# Designing a minibinder against a WXG100 family protein

The target was a WXG100 family type VII secretion target from Actinoallomurus.

Target sequence: MAQQETAQNRAAMRVAAGHIDDSASQIRGQQTNLNSHKDAVLVGWKGDAASAFGAAFLAFDEDMKKVLSTLDKLHESLVHNEINYQKNEESQKEAVNNIHNFINGF

Starting binder sequence: MESISNIVKWKAKEDLKEAIEILDNRSRRFVKGVKKLIDDDGDDPDPVKEFEKPLEKDIETMKKILKSAMKA

In silico complex, binder last:
Amino acid sequence: MAQQETAQNRAAMRVAAGHIDDSASQIRGQQTNLNSHKDAVLVGWKGDAASAFGAAFLAFDEDMKKVLSTLDKLHESLVHNEINYQKNEESQKEAVNNIHNFINGF
Amino acid sequence: MESISNIVKWKAKEDLKEAIEILDNRSRRFVKGVKKLIDDDGDDPDPVKEFEKPLEKDIETMKKILKSAMKA
């Protein structure tokens, strides 16, 4: 039971990590599309309105980078927790054995 | 013993919710700013109008991607 649930949890983390990485890749594609559209908008367009548009887009692009950074951190967390989950499983076995030995040693 | 998987799932959902909120709030501000530029300038900046439709499509796509990630 517990070992089966641990294996299912690692598999779920691996699937989620892959999905997050795929999502980040797709959002980077959308960011590239938006940058291309922004460049097209600015072709031949000059003046204060054009400068304000460029600045607003740059701020929005920075916000998209924050979304991507969150996805990258989530991917790292899921990968890191999969590794820690394996180590925790091993430590859990050792902890149970050590508790038994400690109690018997009293 | 508390499951690390449950803590990770909770944190992942909170981070994804935050990312969706950032995207939604900032896209609304950006679209609002674009519409103000069109109104204030008094010109008809066709390139900005051409940008609005792809912007809305791309934002909706990003929201769908993030919502799909939340279900994983």

All structures and binding effects here were computed rather than measured, and they could be mistaken.

## Step 1: F30→L and L66→I

The binder received F30→L in helix 1 and L66→I in helix 2, and the predicted effect was negative. One replacement removed an aromatic ring, and the other moved a side-chain branch closer to the backbone. Neither this variant nor the starting binder could be placed reliably on the target, so contacts could not explain the loss. The starting sequence remained the template, the best design so far, on which each new replacement was made.

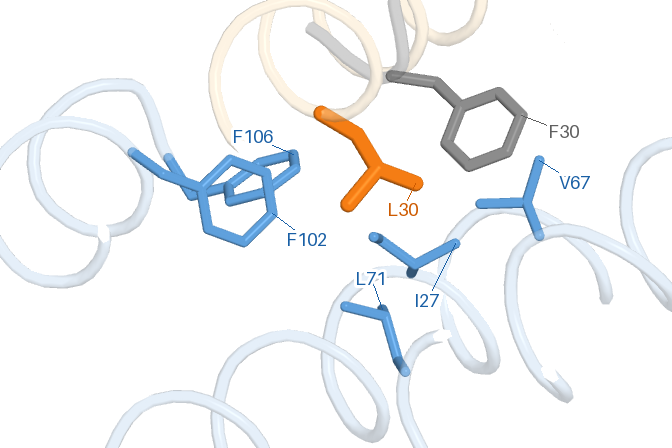
F30→L is shown with the old binder laid onto the new pose, the old side chain in gray, the new one in orange, and target I27, V67, L71, F102 and F106 in blue. Only one of the repeated predictions is pictured each time, with dashes for its possible hydrogen bonds; some don't hold up in repeat predictions, and the text doesn't count them.

## Step 2: V34→F

V34→F, in helix 1 of the binder, left the modelled interaction about the same. Phenylalanine offered more nonpolar surface than valine, but the binder's position on the target stayed uncertain. The template kept V34.

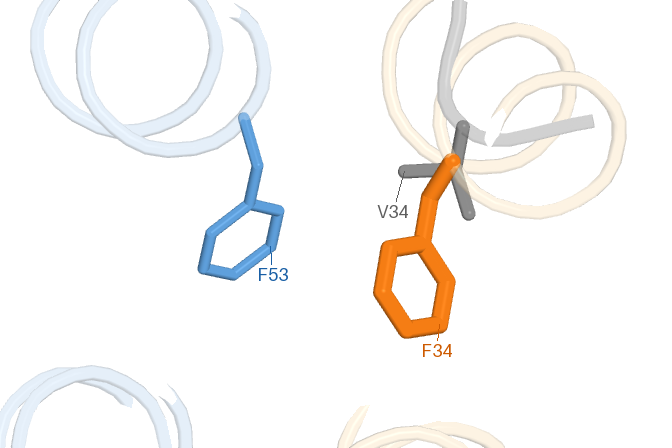
V34→F is shown with target F53.

## Step 3: D15→L and A72→S

Pairing D15→L in helix 1 with A72→S at the binder's C-terminal end made no clear difference to predicted binding. The first exchanged a negative charge for a hydrocarbon side chain, and the second added a hydroxyl. No dependable binding geometry emerged, and neither replacement was carried forward.

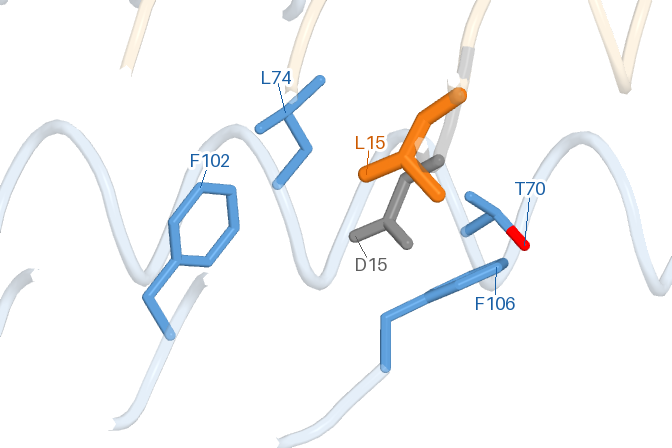
D15→L is shown with target T70, L74, F102 and F106.

## Step 4: L66→Y

The helix 2 replacement L66→Y was disfavored by the calculation. Tyrosine is bulkier and more polar than leucine, but without a trustworthy complex the loss could not be traced to either property. The template was unchanged.

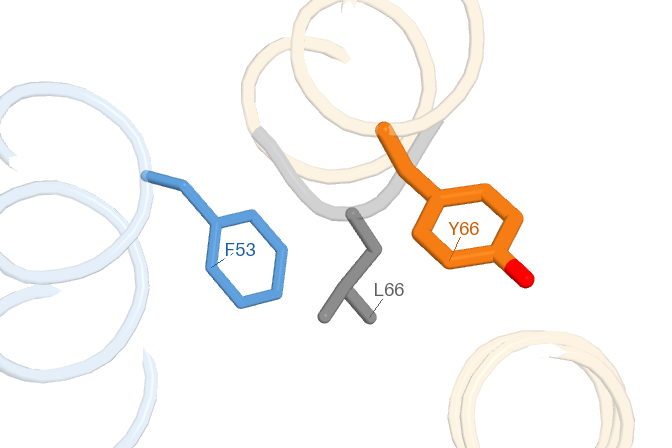
L66→Y appears with target F53, with the old binder superimposed on the new pose.

## Step 5: I4→V and F30→K

With I4→V and F30→K, both in helix 1, the binder was predicted to bind more weakly. Position 4 lost a single carbon, whereas position 30 traded an aromatic ring for a flexible, positively charged chain. The second change was more drastic, but the effects were not separated and the placement remained unresolved. Both were dropped.

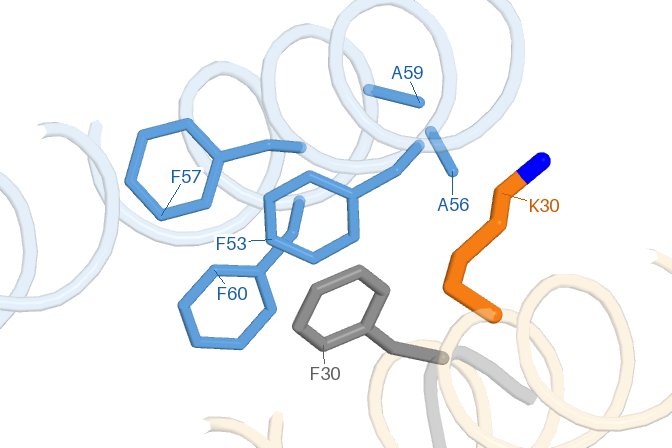
F30→K appears with target F53, A56, F57, A59 and F60.

## Step 6: I59→W

I59→W in helix 2 made the modelled interaction weaker. The large indole of tryptophan may have been hard to accommodate in place of isoleucine, although there were no reliable contacts to test that idea. The template retained I59.

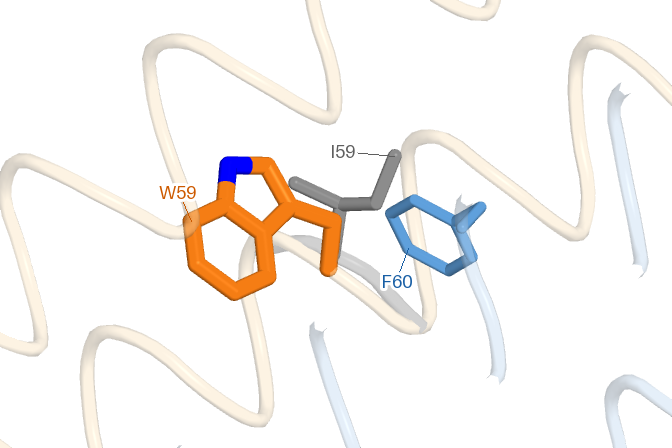
I59→W is drawn with target F60.

## Step 7: I22→H

The predicted effect of I22→H, in helix 1, was negative. A branched hydrocarbon gave way to a polar imidazole ring. The binder again had no well-defined position, so the cause stayed open, and the replacement was discarded.

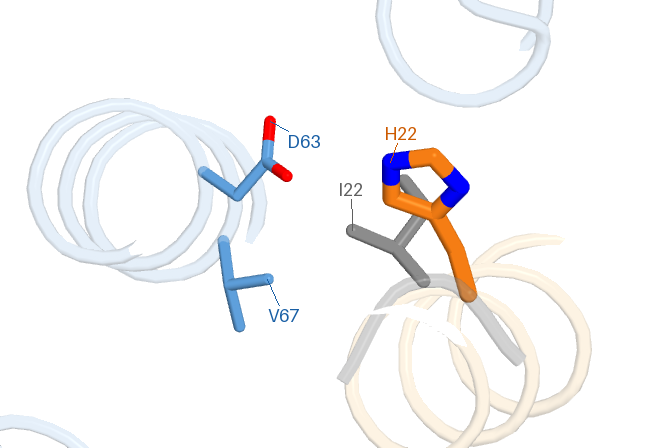
I22→H is drawn with target D63 and V67.

## Step 8: F30→A

F30→A, made alone in helix 1, was disfavored by the calculation and not kept. Cutting the side chain back to a methyl group isolated position 30, which steps 1 and 5 had not done. The result suggested that the ring was useful, though the uncertain structures could not show how.

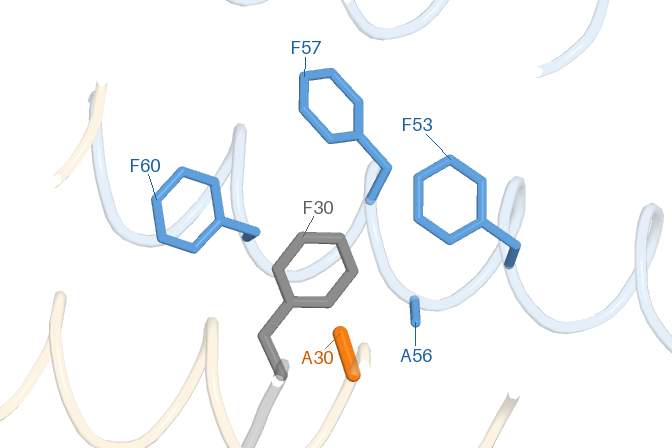
F30→A is shown with target F53, A56, F57 and F60.

## Step 9: F51→W and M62→Y

After F51→W and M62→Y in helix 2, the modelled interaction got weaker. Both replacements added aromatic bulk, and the second also gave up the flexibility of methionine. With no credible arrangement of the two chains, neither could be singled out. The starting sequence was still the template.

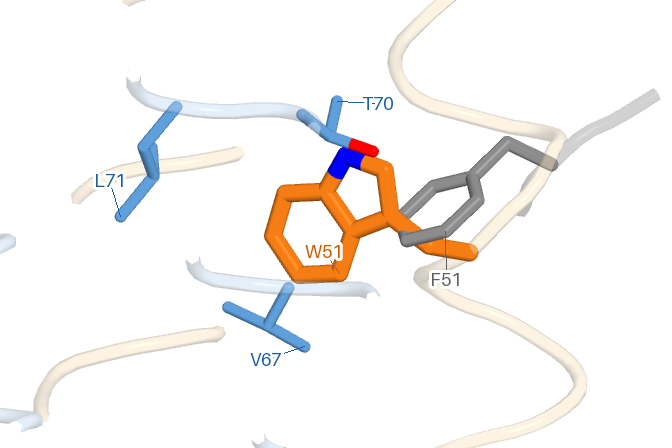
F51→W is shown with target V67, T70 and L71, with the old binder overlaid on the new pose.

## Step 10: K11→L and P54→D

With K11→L in helix 1 and P54→D in helix 2, the binder was predicted to bind more tightly, and this variant became the template. It also took up a well-defined position on the target. Binder D54 rested against target H37, while binder L11 had no consistent partner there.

Proline lacks the backbone NH needed for helical hydrogen bonding, so its removal may have steadied helix 2. Leucine suits helices and also removed a charge from helix 1. Either replacement, or both, could have produced the gain.

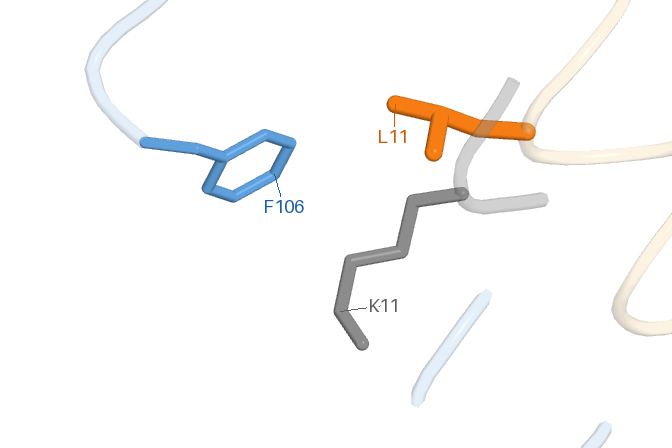
K11→L is drawn with target F106.

## Step 11: L66→Y

L66→Y was tried on the new template, and its predicted effect was negative. Binder L66 had nestled against target I27 and L71, an aliphatic patch well matched to leucine. With tyrosine, the binder could no longer be placed reliably. A rigid ring with a polar tip probably fitted that patch poorly, in keeping with step 4, and L66 stayed.

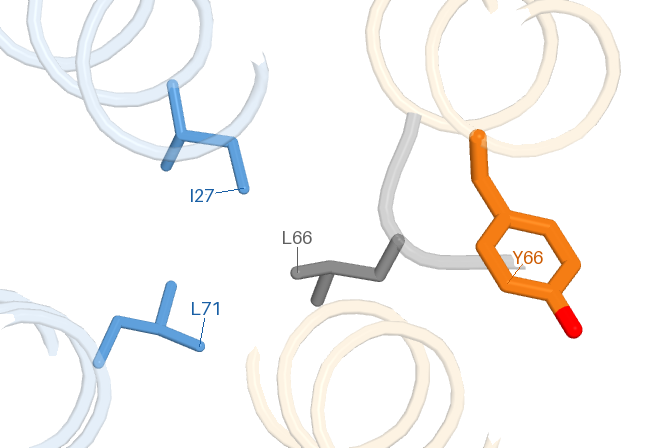
L66→Y is drawn with target I27 and L71.

## Step 12: L23→V and S27→I

Together, L23→V and S27→I in helix 1 made the modelled interaction much weaker. In the template, binder L23 touched target V67, and binder S27, one turn along, lay against target F60. The variant lost its defined placement. Valine may have been too short at position 23, or isoleucine too bulky where a small serine had sat, but the pair did not distinguish these explanations. Neither was kept.

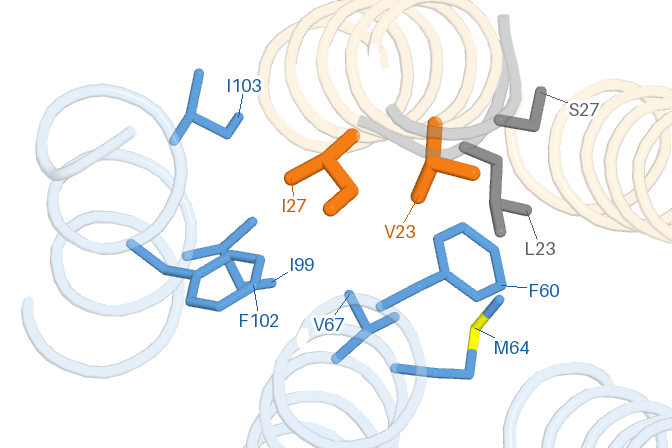
L23→V and S27→I appear with target F60, M64, V67, I99, F102 and I103.

## Step 13: G33→E

G33→E in helix 1 was roughly neutral in the calculation. Glycine had made no lasting contact with the target, and glutamate only grazed target A56, whose methyl group offered nothing to a charge. Elsewhere, binder D15 gained contact with target T70, while binder V8 lost target M13. These shifts brought no net benefit, and the template kept G33.

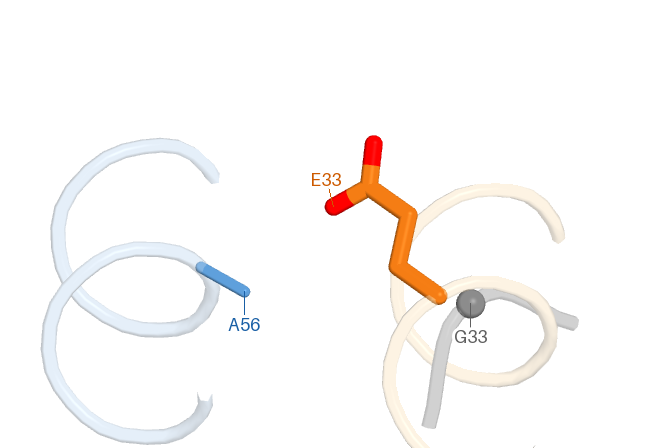
G33→E appears with target A56.

## Step 14: I22→Y

The helix 1 replacement I22→Y was favored by the calculation. Isoleucine had leaned on target V67. Tyrosine instead lay against target D63 and K66 and formed a hydrogen bond to D63, although binder L23 lost its contact with target V67.

Tyrosine seemed suited to this charged part of the surface, since its ring can cover the carbon portions of side chains while its hydroxyl reaches a carboxylate. The shorter histidine had not helped in step 7, though on a different template. Y22 was carried forward.

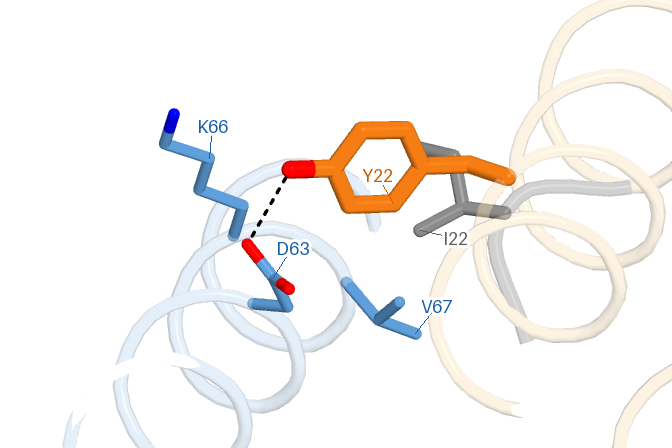
I22→Y is shown with target D63, K66 and V67.

## Step 15: S5→A and A19→M

When S5→A and A19→M were made in helix 1, the modelled interaction got stronger. Binder S5 had only brushed target N9, whereas A5 sat against N9 and M13. Binder A19 had scarcely reached target V67 and T70, whereas M19 pressed against T70, L71 and F106. In addition, binder D15 gained target F102 and I103, and binder Y22 gained target V67.

Methionine plausibly filled a hydrophobic space that alanine had left open, and alanine at position 5 may have supported the helix better than serine. Their shares of the gain were unknown, and both entered the template.

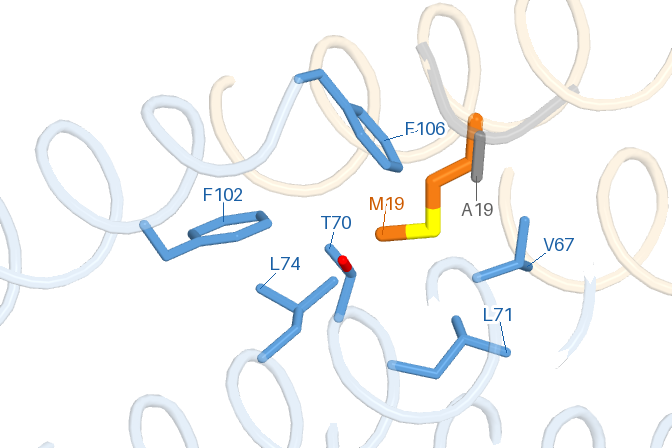
A19→M is shown with target V67, T70, L71, L74, F102 and F106.

## Step 16: F30→H

With F30→H in helix 1, the binder was predicted to bind far more weakly. Binder F30 had been seated against target A56, F57 and F60, and with histidine the complex lost its defined geometry. Histidine kept a flat ring, but a smaller and more polar one.

Designs with leucine, lysine or alanine here had also fared worse, although the first two carried other replacements. A reasonable inference was that this aromatic patch preferred a large nonpolar ring. F30 remained in the template.

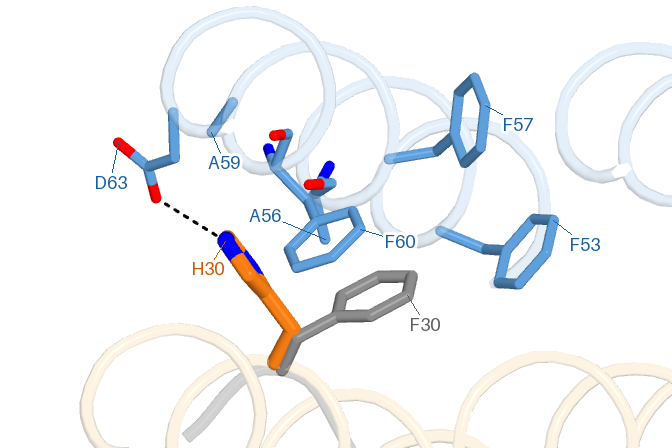
F30→H is drawn with target F53, A56, F57, A59, F60 and D63.

## Step 17: D15→L

D15→L, this time alone, had a positive predicted effect and joined the template. The aspartate in helix 1 had held a charge against the hydrophobic target residues F102 and I103. Leucine kept those contacts and added target T70, L74, I99 and F106, while binder A5 lost target M13. It probably both filled the site better and avoided the cost of stripping water from a carboxylate.

The same replacement had brought no gain in step 3. Its benefit may have required a binder that was already well positioned, although A72→S complicated that comparison.

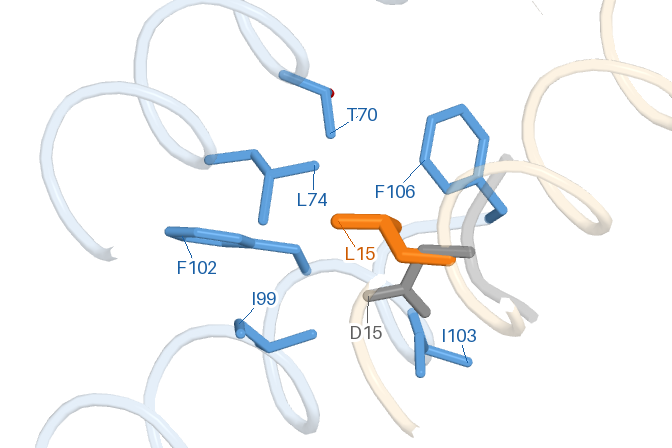
D15→L is drawn with target T70, L74, I99, F102, I103 and F106.

## Step 18: M19→I

M19→I in helix 1 left predicted binding essentially unchanged. Isoleucine preserved the contacts of methionine with target T70, L71 and F106 and also touched V67. The site apparently accepted either hydrophobic shape, and an extra contact did not by itself improve the design. The template kept M19.

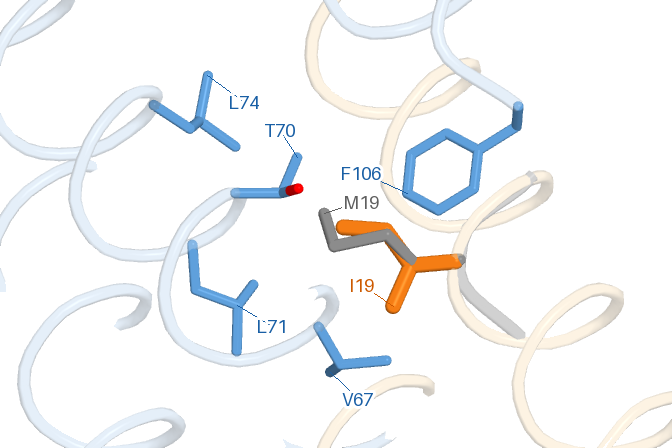
M19→I appears with target V67, T70, L71, L74 and F106.

## Step 19: L37→F

L37→F, toward the end of helix 1, was favored by the calculation and adopted. Leucine had contacted target A52 and F53, and phenylalanine extended that coverage to W45 and A49. The broader ring probably matched this patch of aromatic residues and small alanines better. The gain came even though binder E2 moved close to the like-charged target E5 and binder I59 lost contact with target F60.

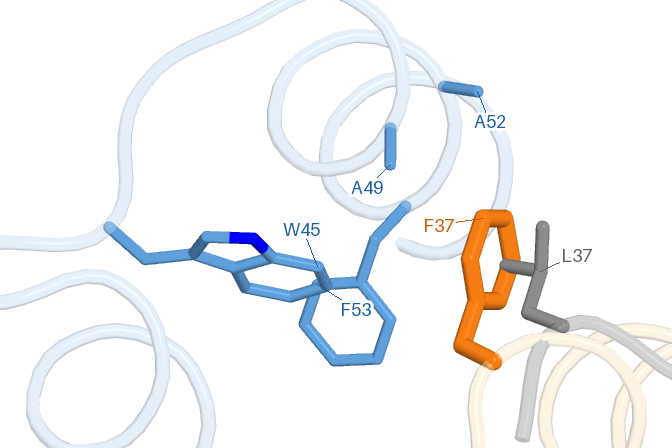
L37→F appears with target W45, A49, A52 and F53.

## The resulting design

The best design was the product of step 19. It carried S5→A, K11→L, D15→L, A19→M, I22→Y, L37→F and P54→D, had a confidently modelled interface, and was predicted to bind far more tightly than the starting binder.

Final binder sequence: MESIANIVKWLAKELLKEMIEYLDNRSRRFVKGVKKFIDDDGDDPDPVKEFEKDLEKDIETMKKILKSAMKA

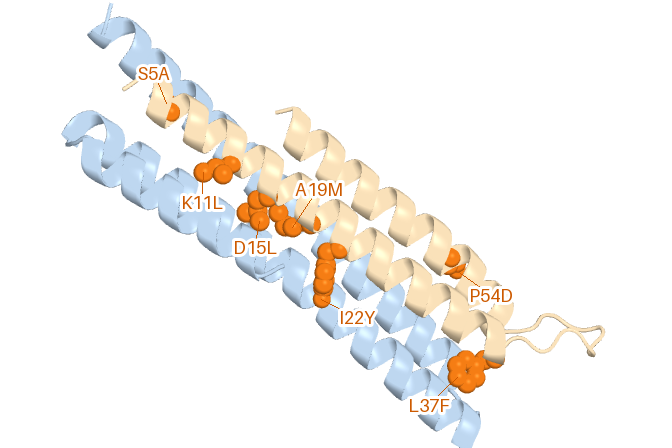
The whole final complex is shown with the target in pale blue, the binder in pale orange, and the side chains that differ from the start as orange spheres.

## What this target wants from a binder

The predictions favored a long hydrophobic face on binder helix 1. They preferred leucine at position 15, against target L74, I99, F102, I103 and F106, and accepted methionine or isoleucine at 19, against target T70, L71 and F106. Phenylalanine suited both position 30, facing target A56, F57 and F60, and position 37, facing target W45 and F53. In the final model, binder L11 extended this face by touching target V96 and I99.

Helix 2 supplied a second nonpolar strip, with binder F51 against target L34, V41, F53 and F57, and binder M62, I65 and L66 around target I27. Polar groups fitted where they had partners: binder Y22 hydrogen-bonded to target D63, and binder D54 to target H37, although D54 was only tested together with L11.

The calculation disfavored every design that gave up binder F30, those with larger aromatics at 59, at 66, or at 51 and 62 together, and the pairing of valine at 23 with isoleucine at 27. Once the binder was well positioned, it also disfavored leaving aspartate at 15. Overall, the predictions favored nonpolar side chains sized to each hydrophobic patch, with hydrogen-bonding groups where the target offered a polar residue.